The target was an ACT domain-containing protein from Nocardioidaceae.

Target sequence, possibly a single domain of the protein: MKLARYPETLAVVKLPPGAEVPAWAESSSIFSVTATATETSVVCAARSVPKKSVHQRPFTAFEVEGPLNFSLTGVLAQLLAPLAEAEISVFTLSTFDTDWILVPGDAADRAEEEWRRSGHTVEPATTTGADKK

Starting nanobody, numbered sequentially along the chain: QVQLVESGGGLAKPGGSLRLSCVATGTLIRIIVMGWYRQAPGKDRELVAEIRSNGITGYADSVKGRFTISRDDAKNAVYLQMSDLKSEDTAVYYCNIIDALTPGPIQELKAYWGQGTRVTVSS

Modelled complex:
Amino acid sequence: MKLARYPETLAVVKLPPGAEVPAWAESSSIFSVTATATETSVVCAARSVPKKSVHQRPFTAFEVEGPLNFSLTGVLAQLLAPLAEAEISVFTLSTFDTDWILVPGDAADRAEEEWRRSGHTVEPATTTGADKK
Amino acid sequence: QVQLVESGGGLAKPGGSLRLSCVATGTLIRIIVMGWYRQAPGKDRELVAEIRSNGITGYADSVKGRFTISRDDAKNAVYLQMSDLKSEDTAVYYCNIIDALTPGPIQELKAYWGQGTRVTVSS
């Protein structure tokens, strides 16, 4: 599998159920809002998240770069098993076209190493915007 | 103490069918994905099929259209229906389950593997 590593630092923010998406919530890599009956969860750039909000950070995002044939996007097990064995925590997101895997920022280099040992390739994202580390 | 118990392997003729089963004993917290891998003699282990907690499936190109993965959440079981078997399907088949042990955005994962079940396809 091929993965693209994004340089943007991300946060996961907890908001009350029914909350509107805040104006400060933005991202240049992945932006996600999940609304449930009990919470609104937001994945966004860490740089804009208010200190007083309920959140966890930092995370580094990896996008699965599959072939154009998206029937191969169902091979998530091959990407997660080596991380599970290395005790690297994850936050996974699935989009229409692909999967995203977020790891704690201090585990990102280890995650790359474990994926490479398992025969995957990890490269910097080729369409990156401004680096906002 | 999660253990994966595999069954359903054996001998088949080309064009035949087999159904593999994998049942987890013990308590799983939140299954992320379940899958079947295989390893033929002298080859690397490869993913054959996976099924996610939301029911999305994925298949290796070599088995697409011939194999079907399914799950039974009440039994914590995963199945591989193999049809139109070919000699190149001969391998030891392994079940894998990836479970999330913690709630929230950061998930601690655990990978479980079965001991394998042998499938032999020969004329």
């Amino acid at each position: 599998m091929k993965l693209a590593r994004y340089p943007e630092t991300l946060a996961v923010v907890k908001l009350p159920p029914g909350a509107e998406v805040p104006a400060w919530a933005e991202s240049s890599s992945i932006f996600s809002v999940t609304a449930t009956a009990t919470e609104t969860s937001v994945v966004c750039a860490a740089r804009s998240v208010p200190k007083k909000s309920v959140h966890q950070r930092p995370f580094t995002a990896f996008e699965v770069e599959g072939p154009l044939n998206f029937s191969l996007t169902g091979v998530l097990a091959q990407l997660l098993a080596p991380l599970a064995e290395a005790e690297i925590s994850v936050f996974t997101l699935s989009t229409f076209d692909t999967d995203w895997i977020l790891v704690p920022g201090d585990a990102a280099d280890r995650a790359e190493e474990e994926w490479r040992r398992s025969g995957h390739t990890v490269e910097p994202a080729t369409t990156t915007g401004a680096d906002k580390k | 103490q999660v253990q994966l118990v595999e069954s359903g392997g054996g001998l088949a003729k080309p064009g035949g069918s087999l159904r593999l089963s994998c049942v987890a004993t013990g308590t799983l917290i939140r299954i992320i994905v379940m899958g079947w891998y295989r390893q033929a003699p002298g080859k690397d282990r490869e993913l054959v099929a996976e099924i996610r907690s939301n029911g999305i499936t994925g298949y290796a190109d070599s088995v697409k259209g011939r194999f079907t993965i399914s799950r039974d959440d009440a039994k914590n079981a995963v199945y591989l229906q193999m049809s139109d078997l070919k000699s190149e399907d001969t391998a030891v088949y392994y079940c894998n389950i990836i479970d999330a042990l913690t709630p929230g955005p950061i998930q601690e994962l655990k990978a479980y593997w079965g001991q394998g079940t042998r499938v032999t396809v020969s004329s």

Nothing here was measured; every structure and every outcome was computed.

## Positions 50 and 58

We began with two substitutions in the nanobody, E to K at position 50 and G to T at position 58. E50 lay against target G74, V75 and L76 and hydrogen-bonded to the backbone of V75, L76 and A77, while G58 grazed target G74.

The modelled interaction got far weaker, with no reliable binding pose. Backbone NH groups at the start of a helix suit a carboxylate, so lysine was probably a poor match, though threonine may have contributed.

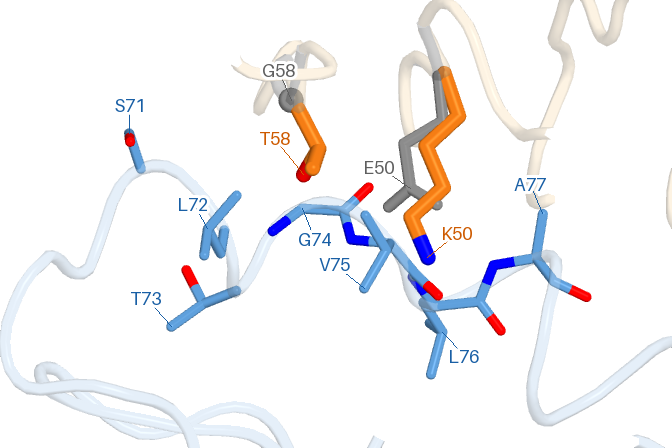
E to K at position 50 and G to T at position 58, overlaid on the earlier pose beside target S71 to A77, with old side chains gray, new ones orange and target residues blue. Here and below, any dashes link polar atoms that lie close in one sampled model; the discussion ignores those that don't recur across predictions.

## Positions 58 and 105

Next came G to R at position 58, beside target G74, and P to E at position 105. The proline, in CDR3, rested on target V12, Q56 and F91.

This pair was predicted to be strongly deleterious, and the nanobody could not be placed with confidence. A charge against a largely hydrophobic patch could explain that, as could crowding at position 58.

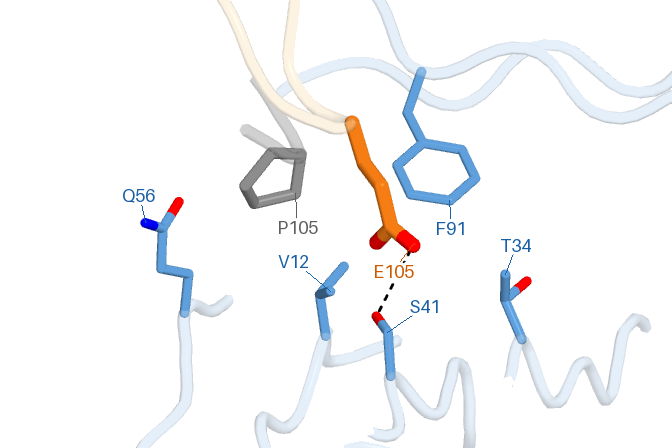
P to E at position 105, with target V12, T34, S41, Q56 and F91.

## Positions 98 and 105

This variant combined I to F at position 98 with P to I at position 105. I98 sat on L80 and A81 of the target helix, and P105 on the patch around target F91.

The result was a much weaker modelled interaction and an uncertain pose. Both positions stayed hydrophobic, which suggests that shape mattered at one or both.

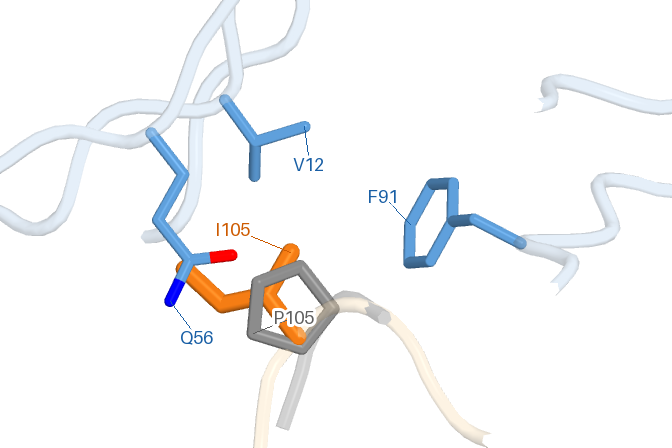
P to I at position 105, with target V12, Q56 and F91.

## Positions 33 and 107

Then we had V to I at position 33 and Q to H at position 107. V33 touched target A77, and Q107 shared a backbone-to-backbone hydrogen bond with target V90.

The prediction was strongly deleterious, and no dependable complex emerged. Isoleucine may have crowded the helix, or histidine may have disturbed the backbone pairing.

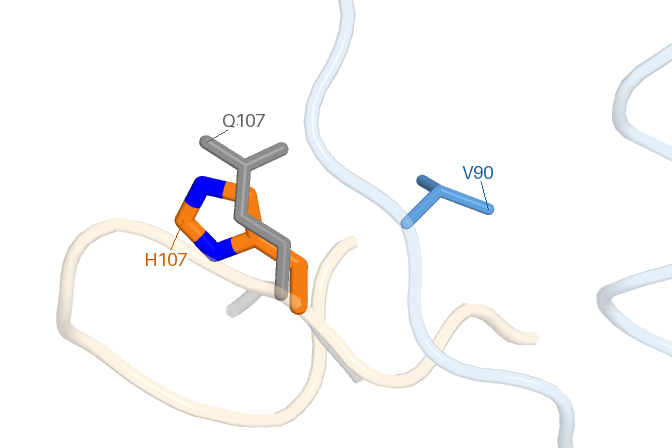
Q to H at position 107, with target V90.

## Position 98

Here the only substitution was I to M at position 98, the residue resting on target L80 and A81.

On its own, it made the modelled interaction far weaker and left the pose unresolved. Methionine is similar in size but flexible and unbranched, so the firmer shape of isoleucine probably fitted this helix face better.

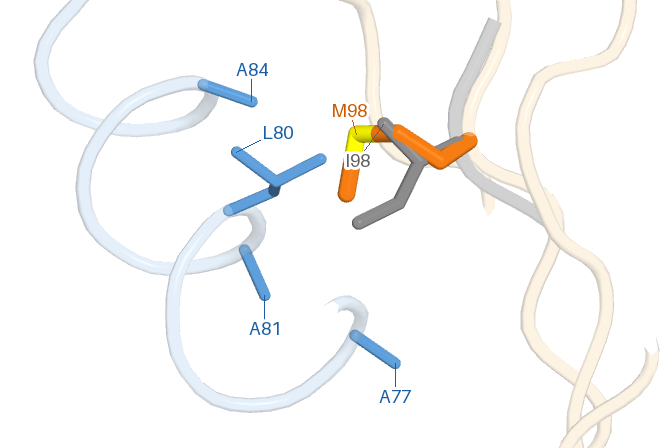
I to M at position 98, with target A77, L80, A81 and A84.

## Positions 50 and 59

E to R at position 50 came with Y to G at position 59. E50 capped the start of the target helix, while Y59 just brushed target L72.

The variant was predicted to be highly deleterious and had no trustworthy pose. Like lysine, an arginine side chain cannot accept hydrogen bonds from backbone NH groups. Glycine may also have loosened the nanobody's strand.

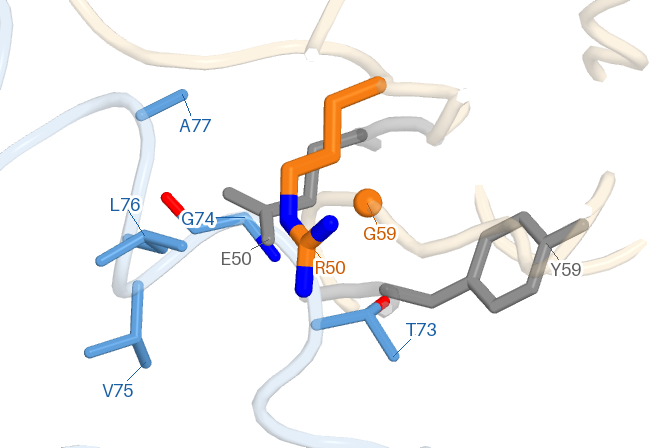
E to R at position 50 and Y to G at position 59, with target T73 to A77.

## Position 50

What about E to Y at position 50, alone? This put an uncharged ring where glutamate had bonded to the backbone of target V75, L76 and A77.

The modelled interaction became much weaker, without a convincing arrangement of the two proteins. Loss of the compact carboxylate cap would account for all three replacements at this position.

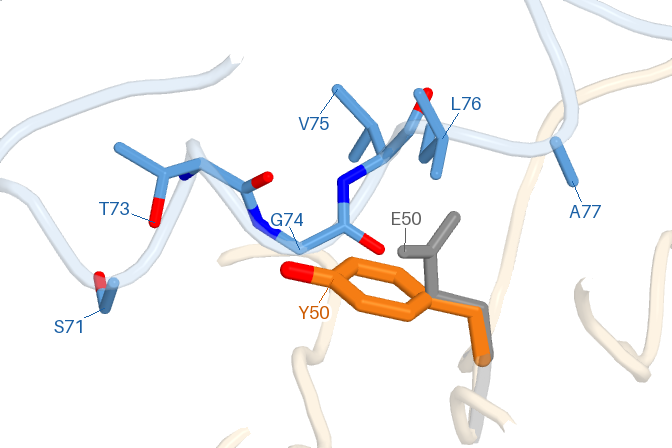
E to Y at position 50, overlaid on the earlier pose, with target S71 and T73 to A77.

## Positions 98 and 111

The next pair was I to N at position 98 and A to M at position 111. I98 covered target L80 and A81, and A111 lightly touched target A81, A84 and E85.

Together they were predicted to be strongly deleterious, leaving no reliable contacts to inspect. A polar amide probably suited this nonpolar surface poorly, and methionine may have lacked room.

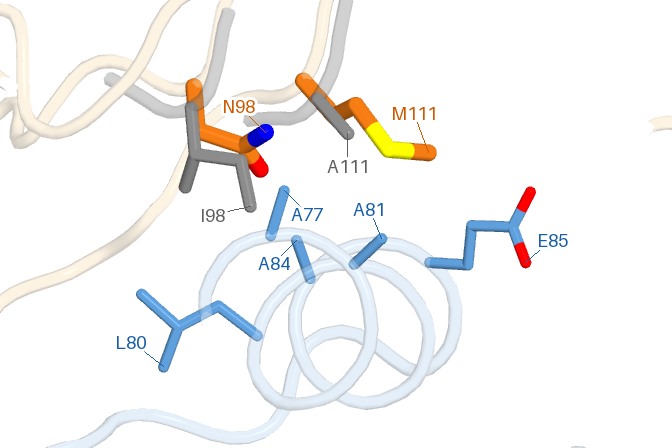
I to N at position 98 and A to M at position 111, with target A77, L80, A81, A84 and E85.

## Position 52

Now consider R to N at position 52. The arginine leaned on target L76, hydrogen-bonded to S94 and formed a salt bridge with D99.

Without it, the modelled interaction was far weaker and the placement doubtful. Asparagine is short and neutral, so it presumably offered neither the reach nor the charge.

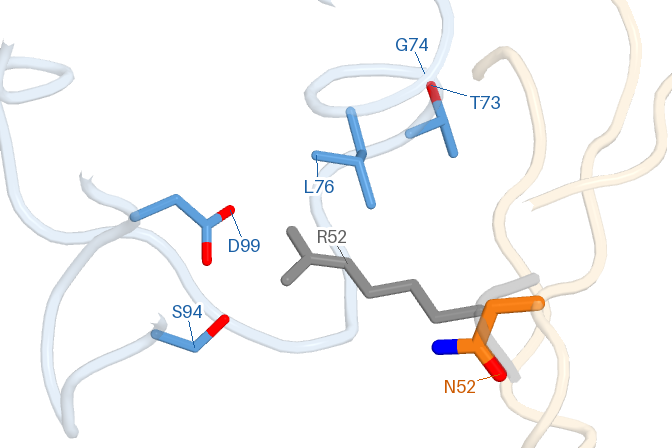
R to N at position 52, with target T73, G74, L76, S94 and D99.

## Positions 98 and 105 again

This variant carried I to G at position 98 and P to A at position 105. The isoleucine met target L80 and A81, and the proline met target V12, Q56 and F91.

The computed effect was severely deleterious, with no settled pose. Trimming both side chains probably cost hydrophobic contact and made CDR3 more flexible. The starting sequence was still the working design.

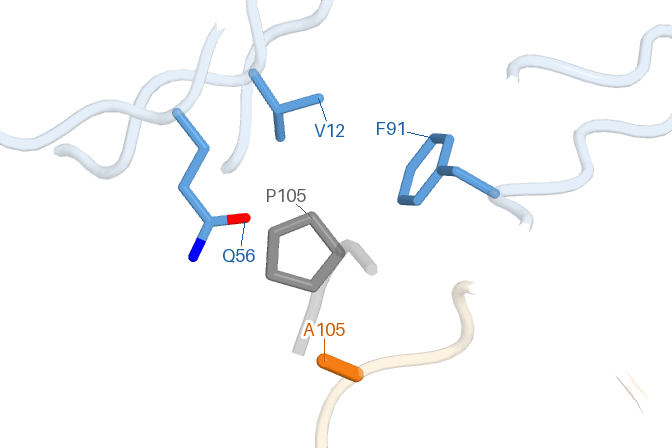
P to A at position 105, overlaid on the earlier pose, with target V12, Q56 and F91.

## Positions 59 and 104

Y to N at position 59 was paired with G to S at position 104. Y59 skimmed target L72, and G104 had no consistent contact.

The modelled interaction got stronger, and both substitutions entered the working design. N59 lightly touched target S71, T73 and G74, while S104 just reached target F91. Asparagine may have fitted the target loop better, or serine may have steadied CDR3; we cannot separate the two.

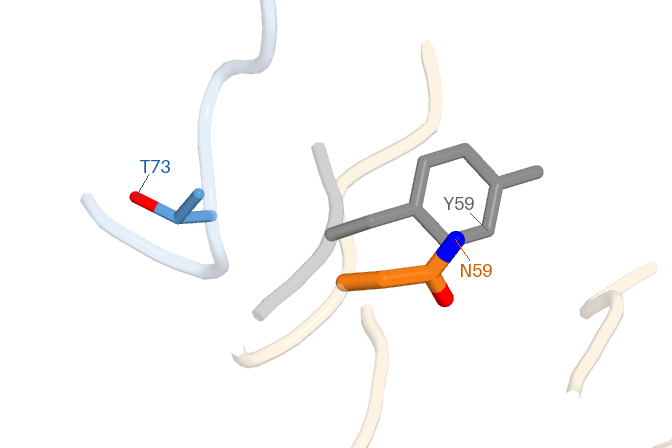
Y to N at position 59, with target T73.

## Positions 59 and 104 again

From there came N to P at position 59 and S to T at position 104, replacing the residues that brushed the target's T73 loop and F91.

These were predicted to be deleterious and were dropped. P59 kept only a light touch on target T73, and T104 had no steady partner. Proline may have strained the backbone, or branched threonine may have fitted less easily.

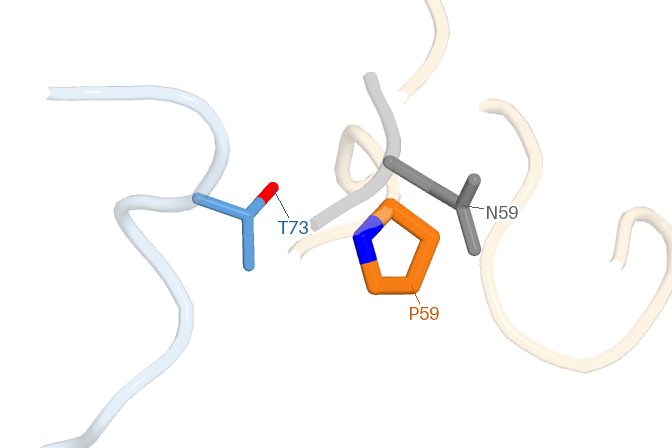
N to P at position 59, with target T73.

## Positions 56 and 104

Next were I to R at position 56 and S to A at position 104. I56 rested on target L72, and S104 grazed target F91.

The predicted effect was about neutral, so the working design stood. R56 made no lasting contact, whereas A104 settled against target F91. A loss and a gain may have cancelled, or neither mattered much.

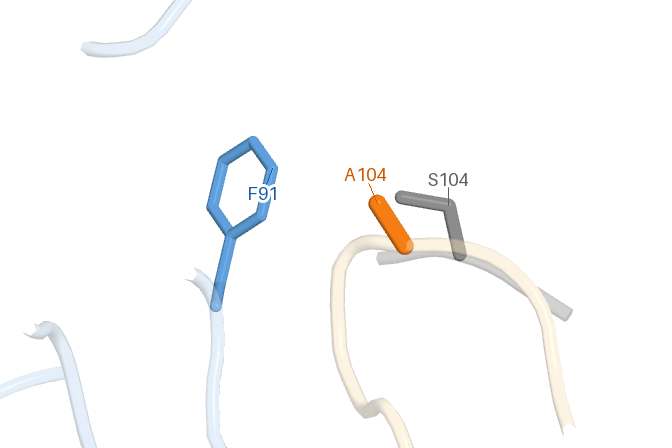
S to A at position 104, with target F91.

## Positions 32 and 59

I to V at position 32 came with N to H at position 59. Both old contacts were light, I32 with target L76 and L80, and N59 with target S71, T73 and G74.

The modelled interaction got weaker, and neither was kept. Yet V32 retained the same light contacts, and H59 formed a backbone hydrogen bond with target T73. The contacts did not explain this result.

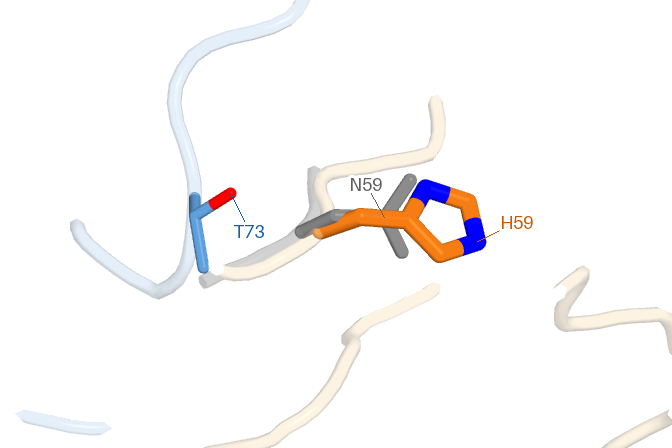
N to H at position 59, with target T73.

## Position 106

Then came a single substitution, I to L at position 106. The isoleucine lay against target Q56 and F59.

It was predicted to be beneficial and joined the working design. L106 contacted F59, S89 and P104 of the target. Moving the branch one carbon outward probably let the side chain fit this surface better.

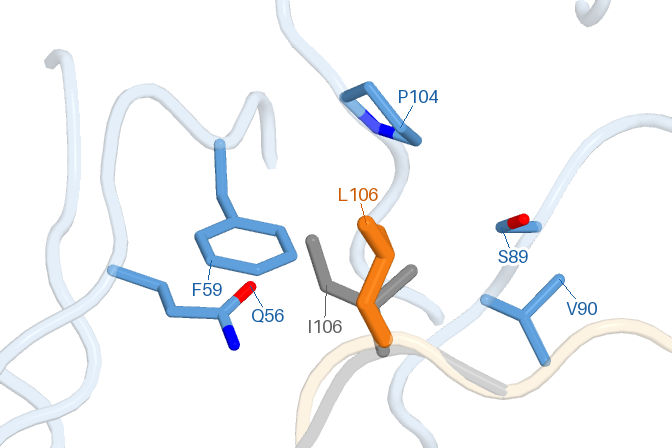
I to L at position 106, with target Q56, F59, S89, V90 and P104.

## Positions 52 and 110

This variant had R to Y at position 52 and K to R at position 110. R52 touched target L76 and paired with D99, while K110 only brushed target A84.

The modelled interaction got far weaker, with no credible pose, and the pair was discarded. As with asparagine at position 52, the missing salt bridge was the likeliest cause, although R110 was not tested alone.

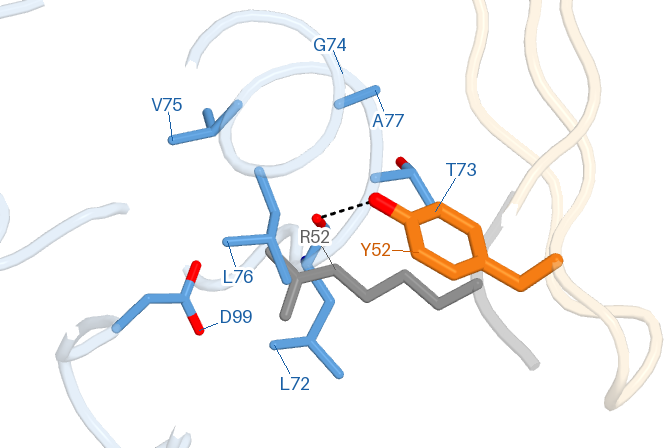
R to Y at position 52, with target L72 to A77 and D99.

## Positions 105 and 108

P to A at position 105 returned, now with E to K at position 108. P105 sat on target V12, Q56 and F91, and E108 grazed target S89.

The pair was predicted to be strongly deleterious and was not kept. A105 held target V12 and F91 but lost Q56, and K108 still grazed S89. Nanobody L106 gained contact with target V90, but S104 no longer pressed on target F91, and N59 lost a backbone hydrogen bond that the working design made with target L72. Proline may have held CDR3 in shape, though the charge reversal could also have mattered.

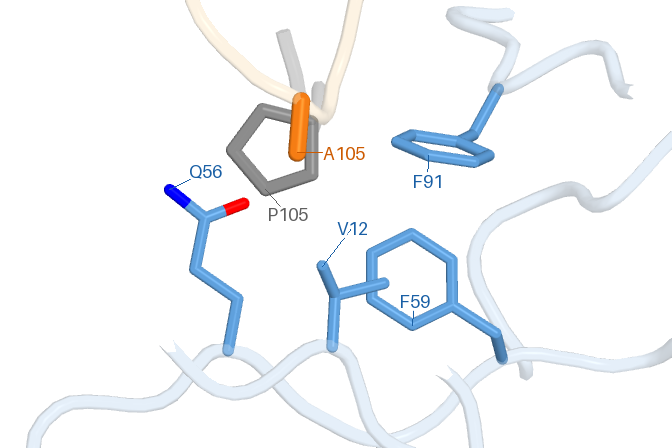
P to A at position 105, with target V12, Q56, F59 and F91.

## Positions 29 and 30

In CDR1 we had I to T at position 29 and R to N at position 30. Neither old residue touched the target consistently.

The modelled interaction got stronger, and both were carried forward. The new residues made no steady contact either, and L106 stopped resting on target S89, so the contacts left the gain unexplained.

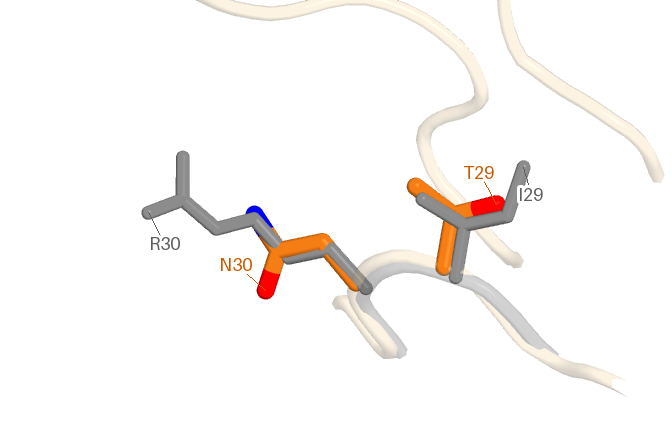
I to T at position 29 and R to N at position 30, with no target residue near enough to be drawn.

That variant was the best overall, with a modelled interaction far stronger than at the start and a confidently predicted interface. It carried T29, N30, N59, S104 and L106.

Final sequence: QVQLVESGGGLAKPGGSLRLSCVATGTLTNIIVMGWYRQAPGKDRELVAEIRSNGITGNADSVKGRFTISRDDAKNAVYLQMSDLKSEDTAVYYCNIIDALTPSPLQELKAYWGQGTRVTVSS

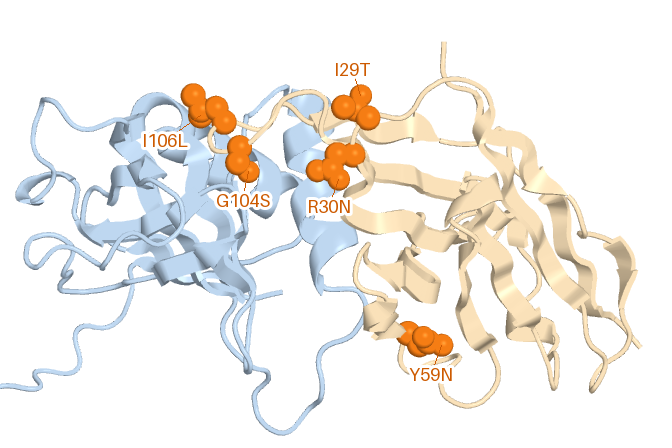
The final complex, with the target pale blue, the nanobody pale orange and the side chains that differ from the start as orange spheres.

So what did this target want from a binder? The predictions favored glutamate at position 50, capping the target helix at L76 and A77, and arginine at 52, reaching target D99. They also favored isoleucine at 98 against target L80 and A81. A single substitution at each of these positions was enough to weaken the modelled interaction greatly. Nanobody V33, L47 and L109 added hydrophobic contact along the helix, and W113 hydrogen-bonded to target E85, though none was tested alone.

Around target F91 and F59, the predictions favored proline at 105 and leucine at 106, with the backbone of 107 paired to target V90. The case for proline rested on double substitutions, all strongly deleterious. Paired changes likewise supported a small residue at 104, asparagine at 59 and neutral polar residues at 29 and 30.

The predictions argued against putting a positive or aromatic side chain at the helix cap, removing the charge opposite target D99, replacing the proline, or assuming that any hydrophobic residue would do at position 98.